# Interface edits in a minibinder against Thermocrinis Cmr5

Target, from the CRISPR type III-B/RAMP module-associated protein Cmr5: MRSKVQKLAQLAYECVKEVKGKEFASKYLAYARKLPSMITYNGLLTTVAFAKTKAKKEDAWRKLLEHLEKFLRKEGIKQDNKDLIEFLSEREVQEYRFITKRVLDFSQWLKRVAEGEIEDEGKAD

Starting minibinder, 89 residues: MPKIFRKVAKKLSKAKSSSEVYKLAKKLNKEFDKEDVKDLAEFFENDKNVKEFLEDYLNGEISKLDMILYLLYKMKRSERYKELVKEIQ

The two are predicted to dock like this:
Amino acid sequence: MRSKVQKLAQLAYECVKEVKGKEFASKYLAYARKLPSMITYNGLLTTVAFAKTKAKKEDAWRKLLEHLEKFLRKEGIKQDNKDLIEFLSEREVQEYRFITKRVLDFSQWLKRVAEGEIEDEGKAD
Amino acid sequence: MPKIFRKVAKKLSKAKSSSEVYKLAKKLNKEFDKEDVKDLAEFFENDKNVKEFLEDYLNGEISKLDMILYLLYKMKRSERYKELVKEIQ
Repeated sequence: MRSKVQKLAQLAYECVKEVKGKEFASKYLAYARKLPSMITYNGLLTTVAFAKTKAKKEDAWRKLLEHLEKFLRKEGIKQDNKDLIEFLSEREVQEYRFITKRVLDFSQWLKRVAEGEIEDEGKAD
Repeated sequence: MPKIFRKVAKKLSKAKSSSEVYKLAKKLNKEFDKEDVKDLAEFFENDKNVKEFLEDYLNGEISKLDMILYLLYKMKRSERYKELVKEIQ
């Protein structure tokens, strides 16, 4: 059975692989870089609510939200079909704190993997 | 207390999407001070989880915007909100 860290890294890689080569990949990378600080500074519920608002017009945000939900399902934290904002708003405070920490950990792996897999073509000569 | 709840409920009843709820939360974040947040949370005075979230907010562990969003979604699920919206409209 794989460790929790190995599962985080593997899922992050699978998520980023879905995005690599897409027209919105550079935006996904930019947003993945900001995601950990958004969660830390603004909180998880706020970050998800903001991302959902942006997802209406931006595929990169829609994919990031999809990947956050996939993570929560893989962890067994979310098992229902409720909207993610509604799900998070229903948690008791200790569970909300735990989920926030787990999502923050995953977001840091998403950032690391996206930085390694999605090249900024403008930087390469 | 009933005045702030009714004011927020009227605005929330007009929010058709999570995007509009988020925009309302941002507007309230600018308008509300700490006492306004406490007054809104008072509607749920007997809810243990609301009290714990509020305490975390007052201690700086949860952002003001997180607290407001939490309260808005808590309101949407409550029977008192549903009844009040029918009375207003």

The site on Cmr5 was mostly helical and lay within two stretches, Tyr41 to Lys56 and Asp83 to Arg97. It mixed nonpolar side chains, including Leu45, Phe50, Ile85 and Val93, with polar and charged ones. The binder faced it with helices 2, 4 and 5.

Nothing was measured: all structures and effects on binding were computed predictions. A script chose the edits and applied them to the current lead, the best binder up to that point.

## Trial 1: p.Tyr22Lys

Binder Tyr22, in helix 2, rested against target Ala49 and Phe50. With p.Tyr22Lys applied, predicted binding was greatly reduced relative to the starting design. The variant could not be placed reliably on the target. Trading an aromatic ring for a charge probably suited this nonpolar patch poorly.

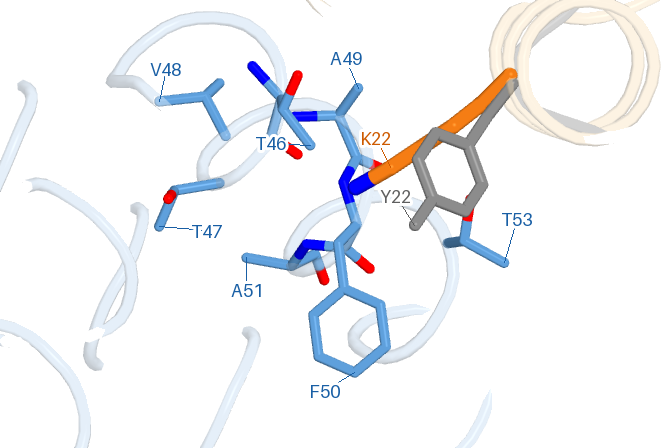
Close-up of p.Tyr22Lys overlaid on the earlier pose, with the old side chain gray, the new one orange and target residues, including Ala49 and Phe50, blue. Throughout, dashed lines are the polar contacts of just the one model drawn; the text follows the consensus of the predictions, so the two can differ.

## Trial 2: p.Tyr22Phe, p.Glu52Lys and p.Asp66Ile

Besides Tyr22, this trial changed Glu52 in helix 4, which touched target Val93, and Asp66 in helix 5, which lay against target Gly43 and hydrogen-bonded to Thr46 and Tyr96. The resulting complex was predicted to be far less stable, and no dependable pose emerged. Isoleucine cannot make aspartate's side-chain hydrogen bonds, a plausible cost, although no edit was isolated.

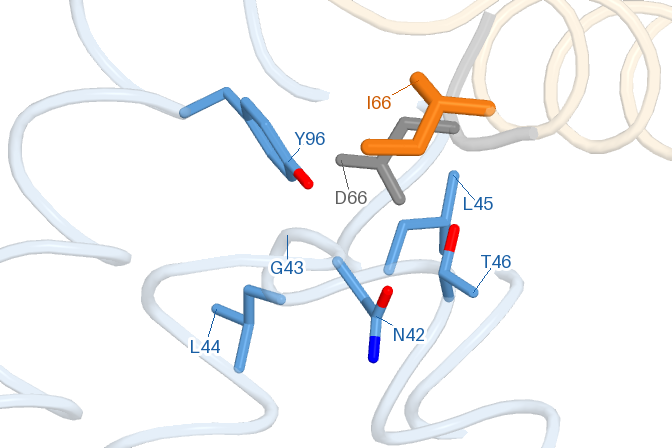
The p.Asp66Ile edit beside target Gly43, Thr46 and Tyr96.

## Trial 3: p.Tyr22Thr, p.Asn49Ile and p.Phe53Val

Tyr22 changed along with two helix 4 residues. Asn49 had touched target Glu92 and hydrogen-bonded to the backbone of Arg91 and Val93, while binder Phe53 had leaned on target Val93 and Tyr96. Following these edits, computed binding fell sharply. The binder's placement was uncertain; smaller side chains and the missing amide could each have contributed.

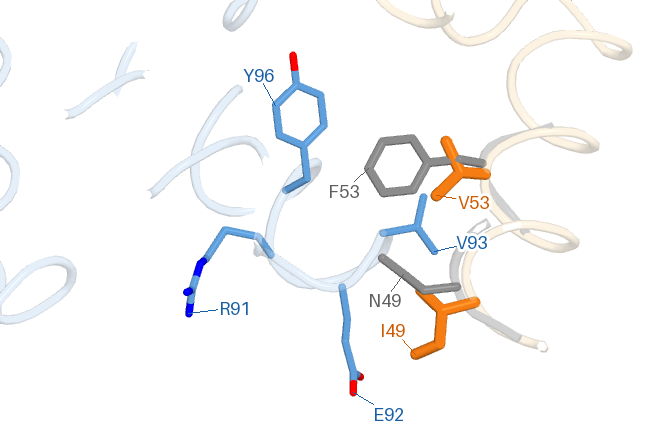
The p.Asn49Ile and p.Phe53Val edits overlaid on the earlier pose, near target Arg91, Val93 and Tyr96.

## Trial 4: p.Asp66Tyr and p.Arg77Gln

In helix 5, Asp66 bonded to target Thr46 and Tyr96, while binder Arg77 hydrogen-bonded to target Ser89 and touched Glu90. Per the model, this pair probably impaired recognition severely, leaving no trustworthy pose. Tyrosine may have been too bulky, or glutamine too short.

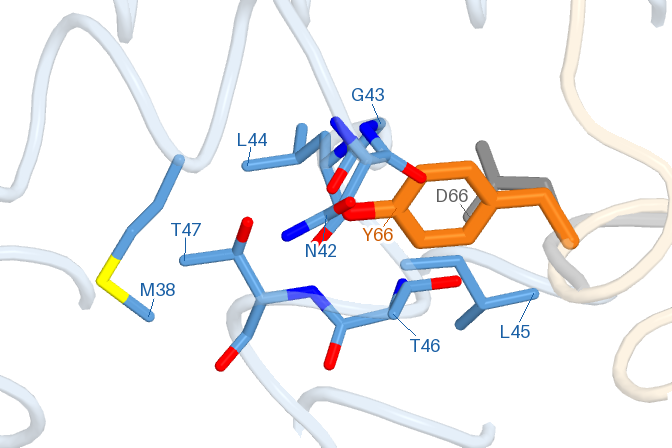
The p.Asp66Tyr edit overlaid on the earlier pose, near target Gly43, Leu45 and Thr46.

## Trial 5: p.Tyr22Met and p.Leu69Val

Tyr22 covered target Ala49 and Phe50, and binder Leu69, in helix 5, met target Leu45 and Thr46. With both edits applied, binding was predicted to be reduced. Both replacements only grazed the target, suggesting looser packing. Binder Asp66 and Tyr70 gained contacts with target Leu45, but binder Ser18 lost target Lys52, and binder Arg77 lost target Glu90 and the Ser89 backbone.

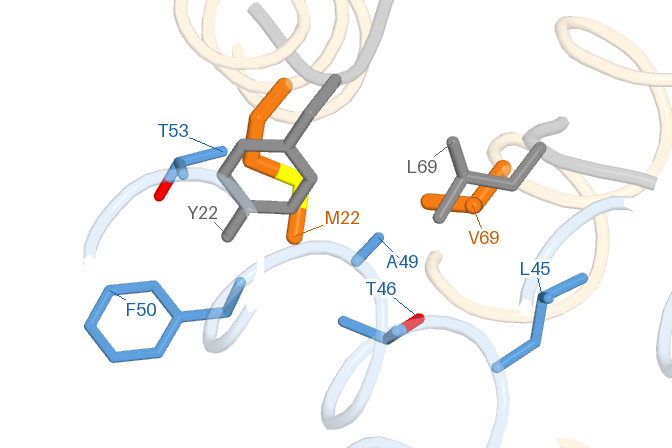
The p.Tyr22Met and p.Leu69Val edits near target Leu45, Thr46, Ala49 and Phe50.

## Trial 6: p.Ser63Tyr and p.Arg77Leu

Loop residue Ser63 hydrogen-bonded to the backbone of target Asn42, and binder Arg77 engaged target Ser89 and Glu90. Once the binder acquired these edits, the modelled complex was much less stable. No reliable pose was found. Either edit could have removed useful hydrogen bonding.

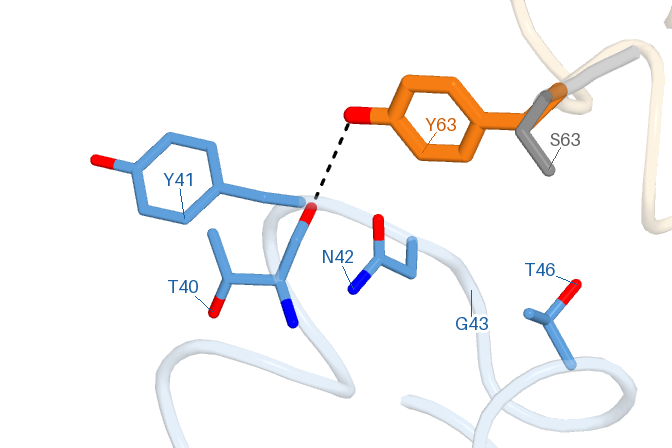
The p.Ser63Tyr edit beside target Tyr41, Asn42 and Gly43.

## Trial 7: p.Tyr22Arg, p.Asn49Phe and p.Ser63Val

Tyr22 supplied nonpolar packing, while Asn49 and Ser63 both bonded to the target's backbone. Following the three edits, predicted binding dropped steeply, with no clear placement of the binder. Putting charge on a nonpolar patch while removing hydrogen-bonding groups offered several possible causes.

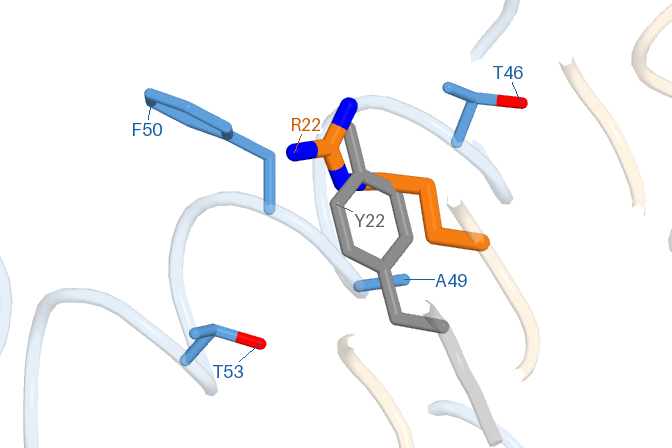
The p.Tyr22Arg edit near target Thr46, Ala49, Phe50 and Thr53.

## Trial 8: p.Tyr73Val

Tyr73, in helix 5, lay across target Ile85 and Ser89. Per the model, p.Tyr73Val probably impaired recognition greatly. The pose was too uncertain to read contacts from. Valine likely lacked the reach for this surface, and its branched shape also tends to suit helices poorly.

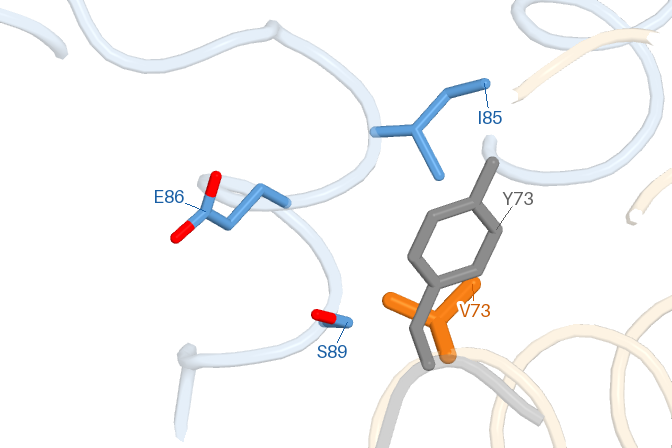
The p.Tyr73Val edit near target Ile85, Glu86 and Ser89.

## Trial 9: p.Phe53Tyr and p.Tyr70Lys

Phe53 sat against target Val93 and Tyr96, whereas binder Tyr70, in helix 5, only brushed target Leu45 and Ser89. With the pair applied, expected binding was much weaker, and no dependable pose remained. Burying either a new hydroxyl or a charge beside nonpolar residues may have been costly.

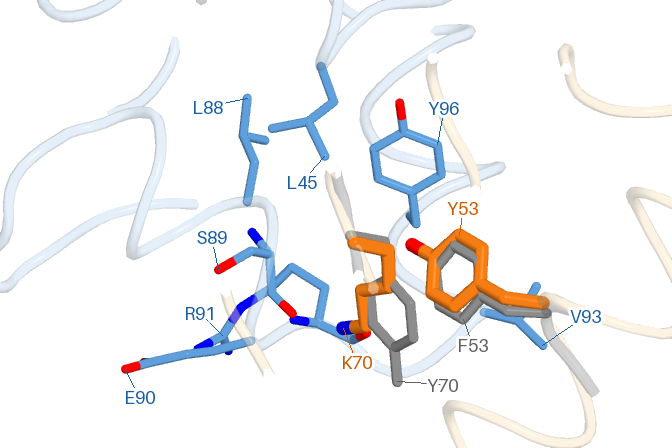
The p.Phe53Tyr and p.Tyr70Lys edits overlaid on the earlier pose, near target Leu45, Ser89, Val93 and Tyr96.

## Trial 10: p.Tyr22Arg, p.Asn49Pro and p.Arg77Phe

The original residues met the target at Ala49 and Phe50, Arg91 to Val93, and Ser89 and Glu90, respectively. For a binder carrying these edits, the complex was predicted to be far less stable. Its geometry was unresolved. Beyond the altered contact chemistry, proline might have disturbed helix 4.

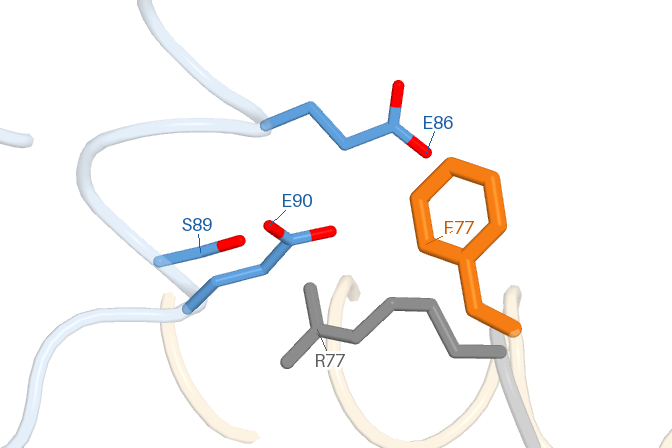
The p.Arg77Phe edit overlaid on the earlier pose, near target Glu86, Ser89 and Glu90.

## Trial 11: p.Ser18Thr and p.Ile62Met

Ser18, in helix 2, touched target Lys52, and binder loop residue Ile62 skimmed target Val93. Following these edits, predicted binding was enhanced, and the variant replaced the starting design as the current lead.

Thr18 reached target Ile85 as well as Lys52, and binder Met62 lightly touched target Tyr96. Binder Asp66 added packing and a backbone hydrogen bond at target Leu45. Threonine's extra methyl may have helped, but the credit belonged to the pair.

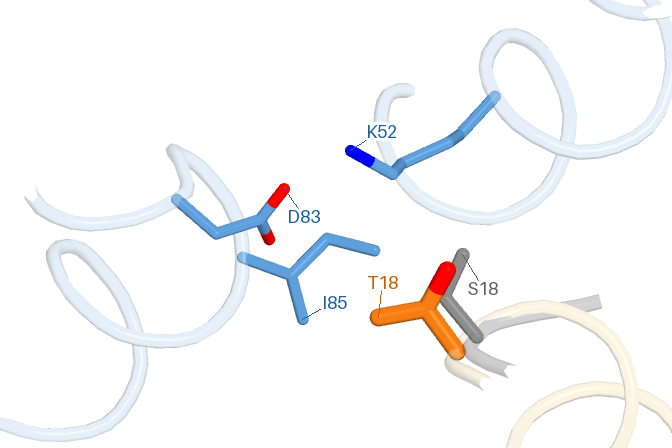
The p.Ser18Thr edit near target Lys52, Asp83 and Ile85.

## Trial 12: p.Phe5Val

Phe5, in helix 1, had no lasting contact with the target. Per the model, p.Phe5Val probably impaired recognition, and it was dropped. Valine made no lasting contact either. Binder Arg77 gained target Glu86, while binder Asp66 lost its packing against target Leu45. These changes did not clearly explain the result; an effect on the binder's own fold was possible.

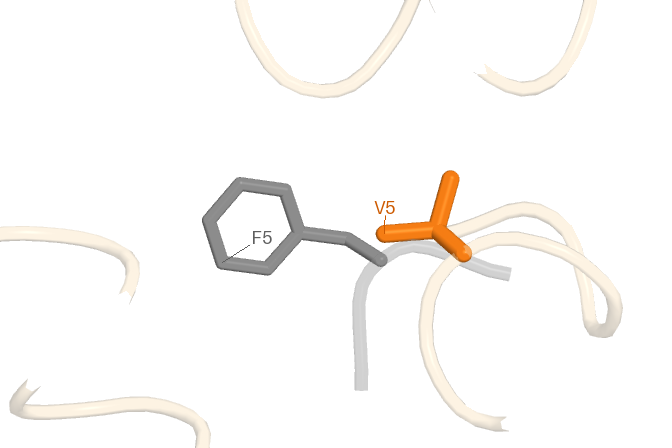
The p.Phe5Val edit, with no target residue near enough to draw.

## Trial 13: p.Tyr70His

Tyr70 made only glancing contact with target Leu45 and Ser89. With p.Tyr70His applied, computed binding was enhanced, and the edit joined the current lead.

His70 settled against target Leu45 and Tyr96, and binder Met62 now packed against that tyrosine too. Binder Asn49 lost its bond to target Arg91, and binder Asp66 its contacts with target Leu45. The smaller ring presumably fitted well enough to outweigh those losses.

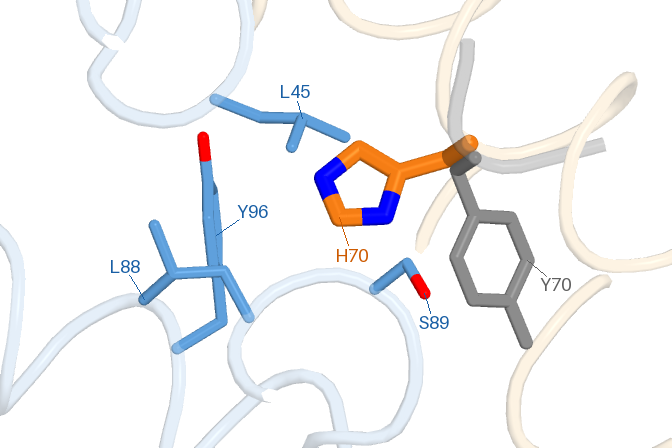
The p.Tyr70His edit among target Leu45, Leu88, Ser89 and Tyr96.

## Trial 14: p.Glu52Ile and p.Ser63Asn

Glu52 touched target Val93, and binder Ser63 lay against target Asn42, bonding to its backbone. Once the binder acquired both edits, the modelled complex was less stable, so neither was kept. Both positions retained their packing, but the hydrogen bond disappeared, a possible cause. Binder Met62 also lost target Tyr96, while binder Tyr22 gained target Thr53.

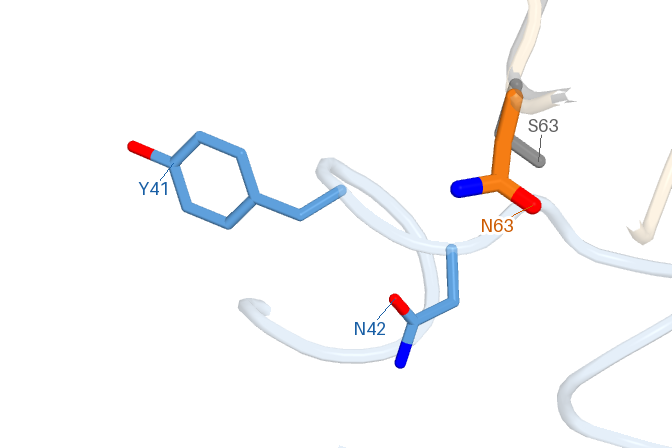
The p.Ser63Asn edit beside target Tyr41 and Asn42.

## Trial 15: p.Asn49Asp and p.Tyr73Phe

Asn49 touched target Glu92 and bonded to the Val93 backbone; binder Tyr73 covered target Ile85 and Ser89. Following the edits, predicted binding was greatly reduced. The binder shifted position, neither new residue held a steady contact, and Met62 left target Tyr96. The contacts did not reveal whether the added charge, the missing hydroxyl or their combination drove the shift.

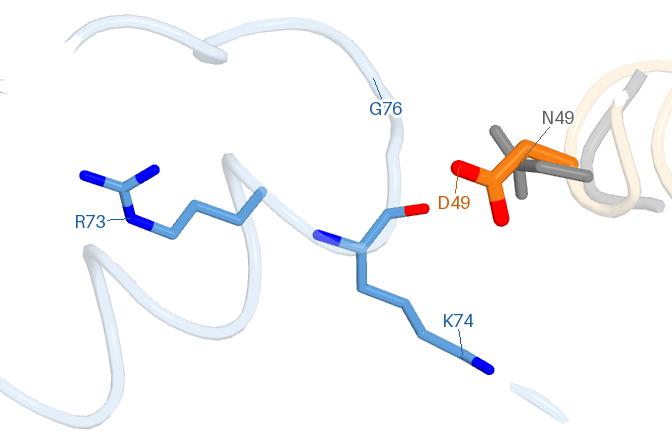
The p.Asn49Asp edit, with the old binder overlaid on the new pose, near target Arg73, Lys74 and Gly76.

## Trial 16: p.Tyr73Met

In the current lead, Tyr73 still rested on target Ile85 and Ser89. Per the model, p.Tyr73Met probably left recognition about the same, and it was not adopted. Methionine kept those contacts and added target Glu86. Binder Thr18 gained a hydrogen bond to target Lys52, and binder Tyr22 reached target Thr53. A long, flexible side chain could apparently stand in for the ring.

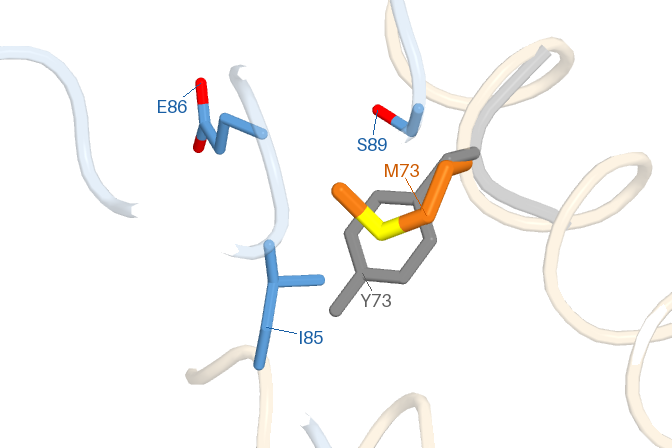
The p.Tyr73Met edit near target Ile85, Glu86 and Ser89.

## Trial 17: p.Thr18Trp and p.Phe53Met

Thr18 touched target Ile85, and binder Phe53 met target Val93 and Tyr96. With both edits applied, predicted binding was roughly maintained, and the current lead stood. Trp18 spanned target Lys52 and Ile85, while binder Met53 kept only target Val93. Binder Tyr22 and Asn49 gained packing against target Thr53 and Val93, respectively. Gains and losses may have cancelled.

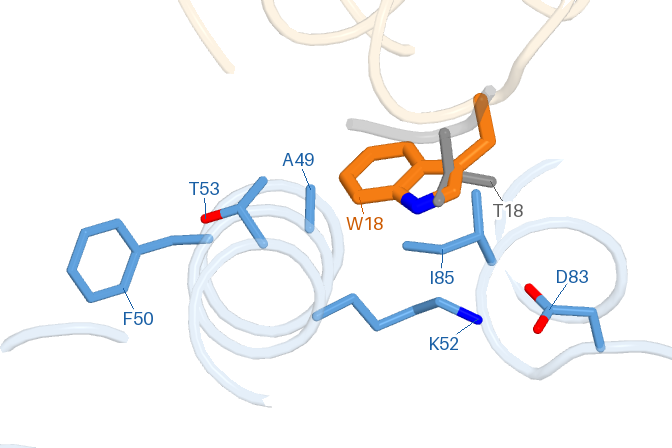
The p.Thr18Trp edit near target Lys52, Thr53, Asp83 and Ile85.

## Trial 18: p.Ser17Asp, p.Asn49Asp and p.Asp56Leu

Loop residue Ser17 scarcely reached target Lys56. In binder helix 4, Asn49 met target Glu92 and the Val93 backbone, and binder Asp56 formed a salt bridge with target Arg97. With the binder carrying all three edits, the complex was predicted to be more stable, and the variant became the current lead.

Asp17 formed a salt bridge with target Lys56. Binder Leu56 lay against target Arg97, which now paired with binder Glu61. Binder Asp49 lost the backbone bond and sat near the like charge of target Glu92, so it may have been a cost that the other edits offset.

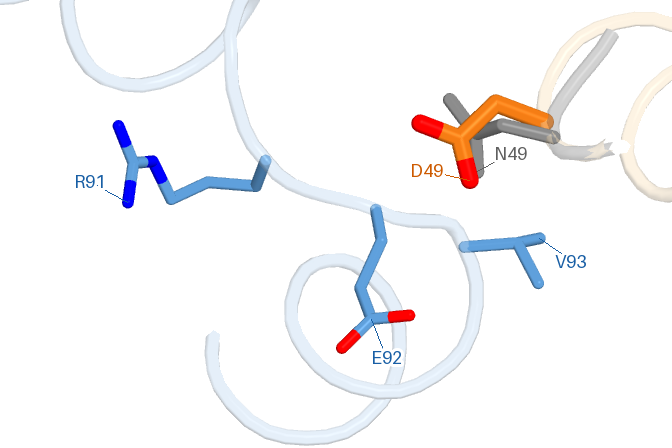
The p.Asn49Asp edit beside target Arg91, Glu92 and Val93.

## The final design

The best design overall carried p.Ser17Asp, p.Ser18Thr, p.Asn49Asp, p.Asp56Leu, p.Ile62Met and p.Tyr70His. Its predicted binding was far better than the starting design's, and its interface was modelled with confidence.

Final sequence: MPKIFRKVAKKLSKAKDTSEVYKLAKKLNKEFDKEDVKDLAEFFENDKDVKEFLELYLNGEMSKLDMILHLLYKMKRSERYKELVKEIQ

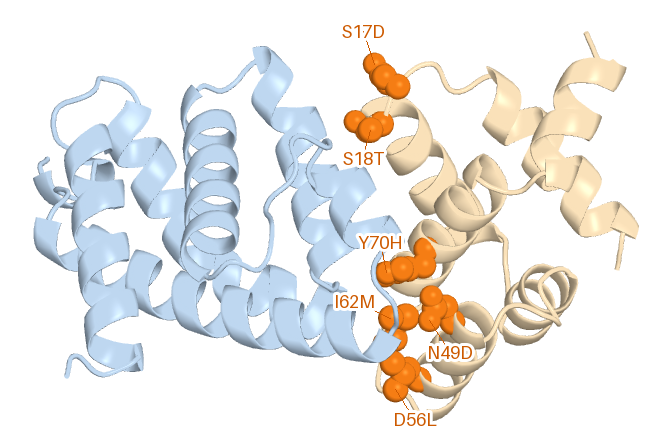
The whole final complex, with the target pale blue, the binder pale orange and side chains that differ from the start as orange spheres.

## What this target wants from a binder

The predictions favored an interface centered on binder helix 5. Asp66 hydrogen-bonded to target Thr46 and Tyr96, binder Leu69 and a compact His70 covered target Leu45, and binder Arg77 bonded to target Ser89. Position 73 suited tyrosine or methionine, both long enough to reach target Ile85.

Around this core, they favored Tyr22 over target Ala49 and Phe50, a large nonpolar residue at binder position 53 against target Val93, and a small hydrogen-bonding Ser63 beside target Asn42. Binder Thr18, Leu56 and Met62 added packing, and acidic binder residues 17 and 61 complemented target Lys56 and Arg97.

The predictions argued against lysine at binder position 22 and valine at 73 or, away from the interface, at 5. Replacing Ser63, Asp66 or Arg77 also fared poorly, though only combined edits tested them. Of the retained edits, p.Tyr70His alone had its predicted benefit shown in isolation.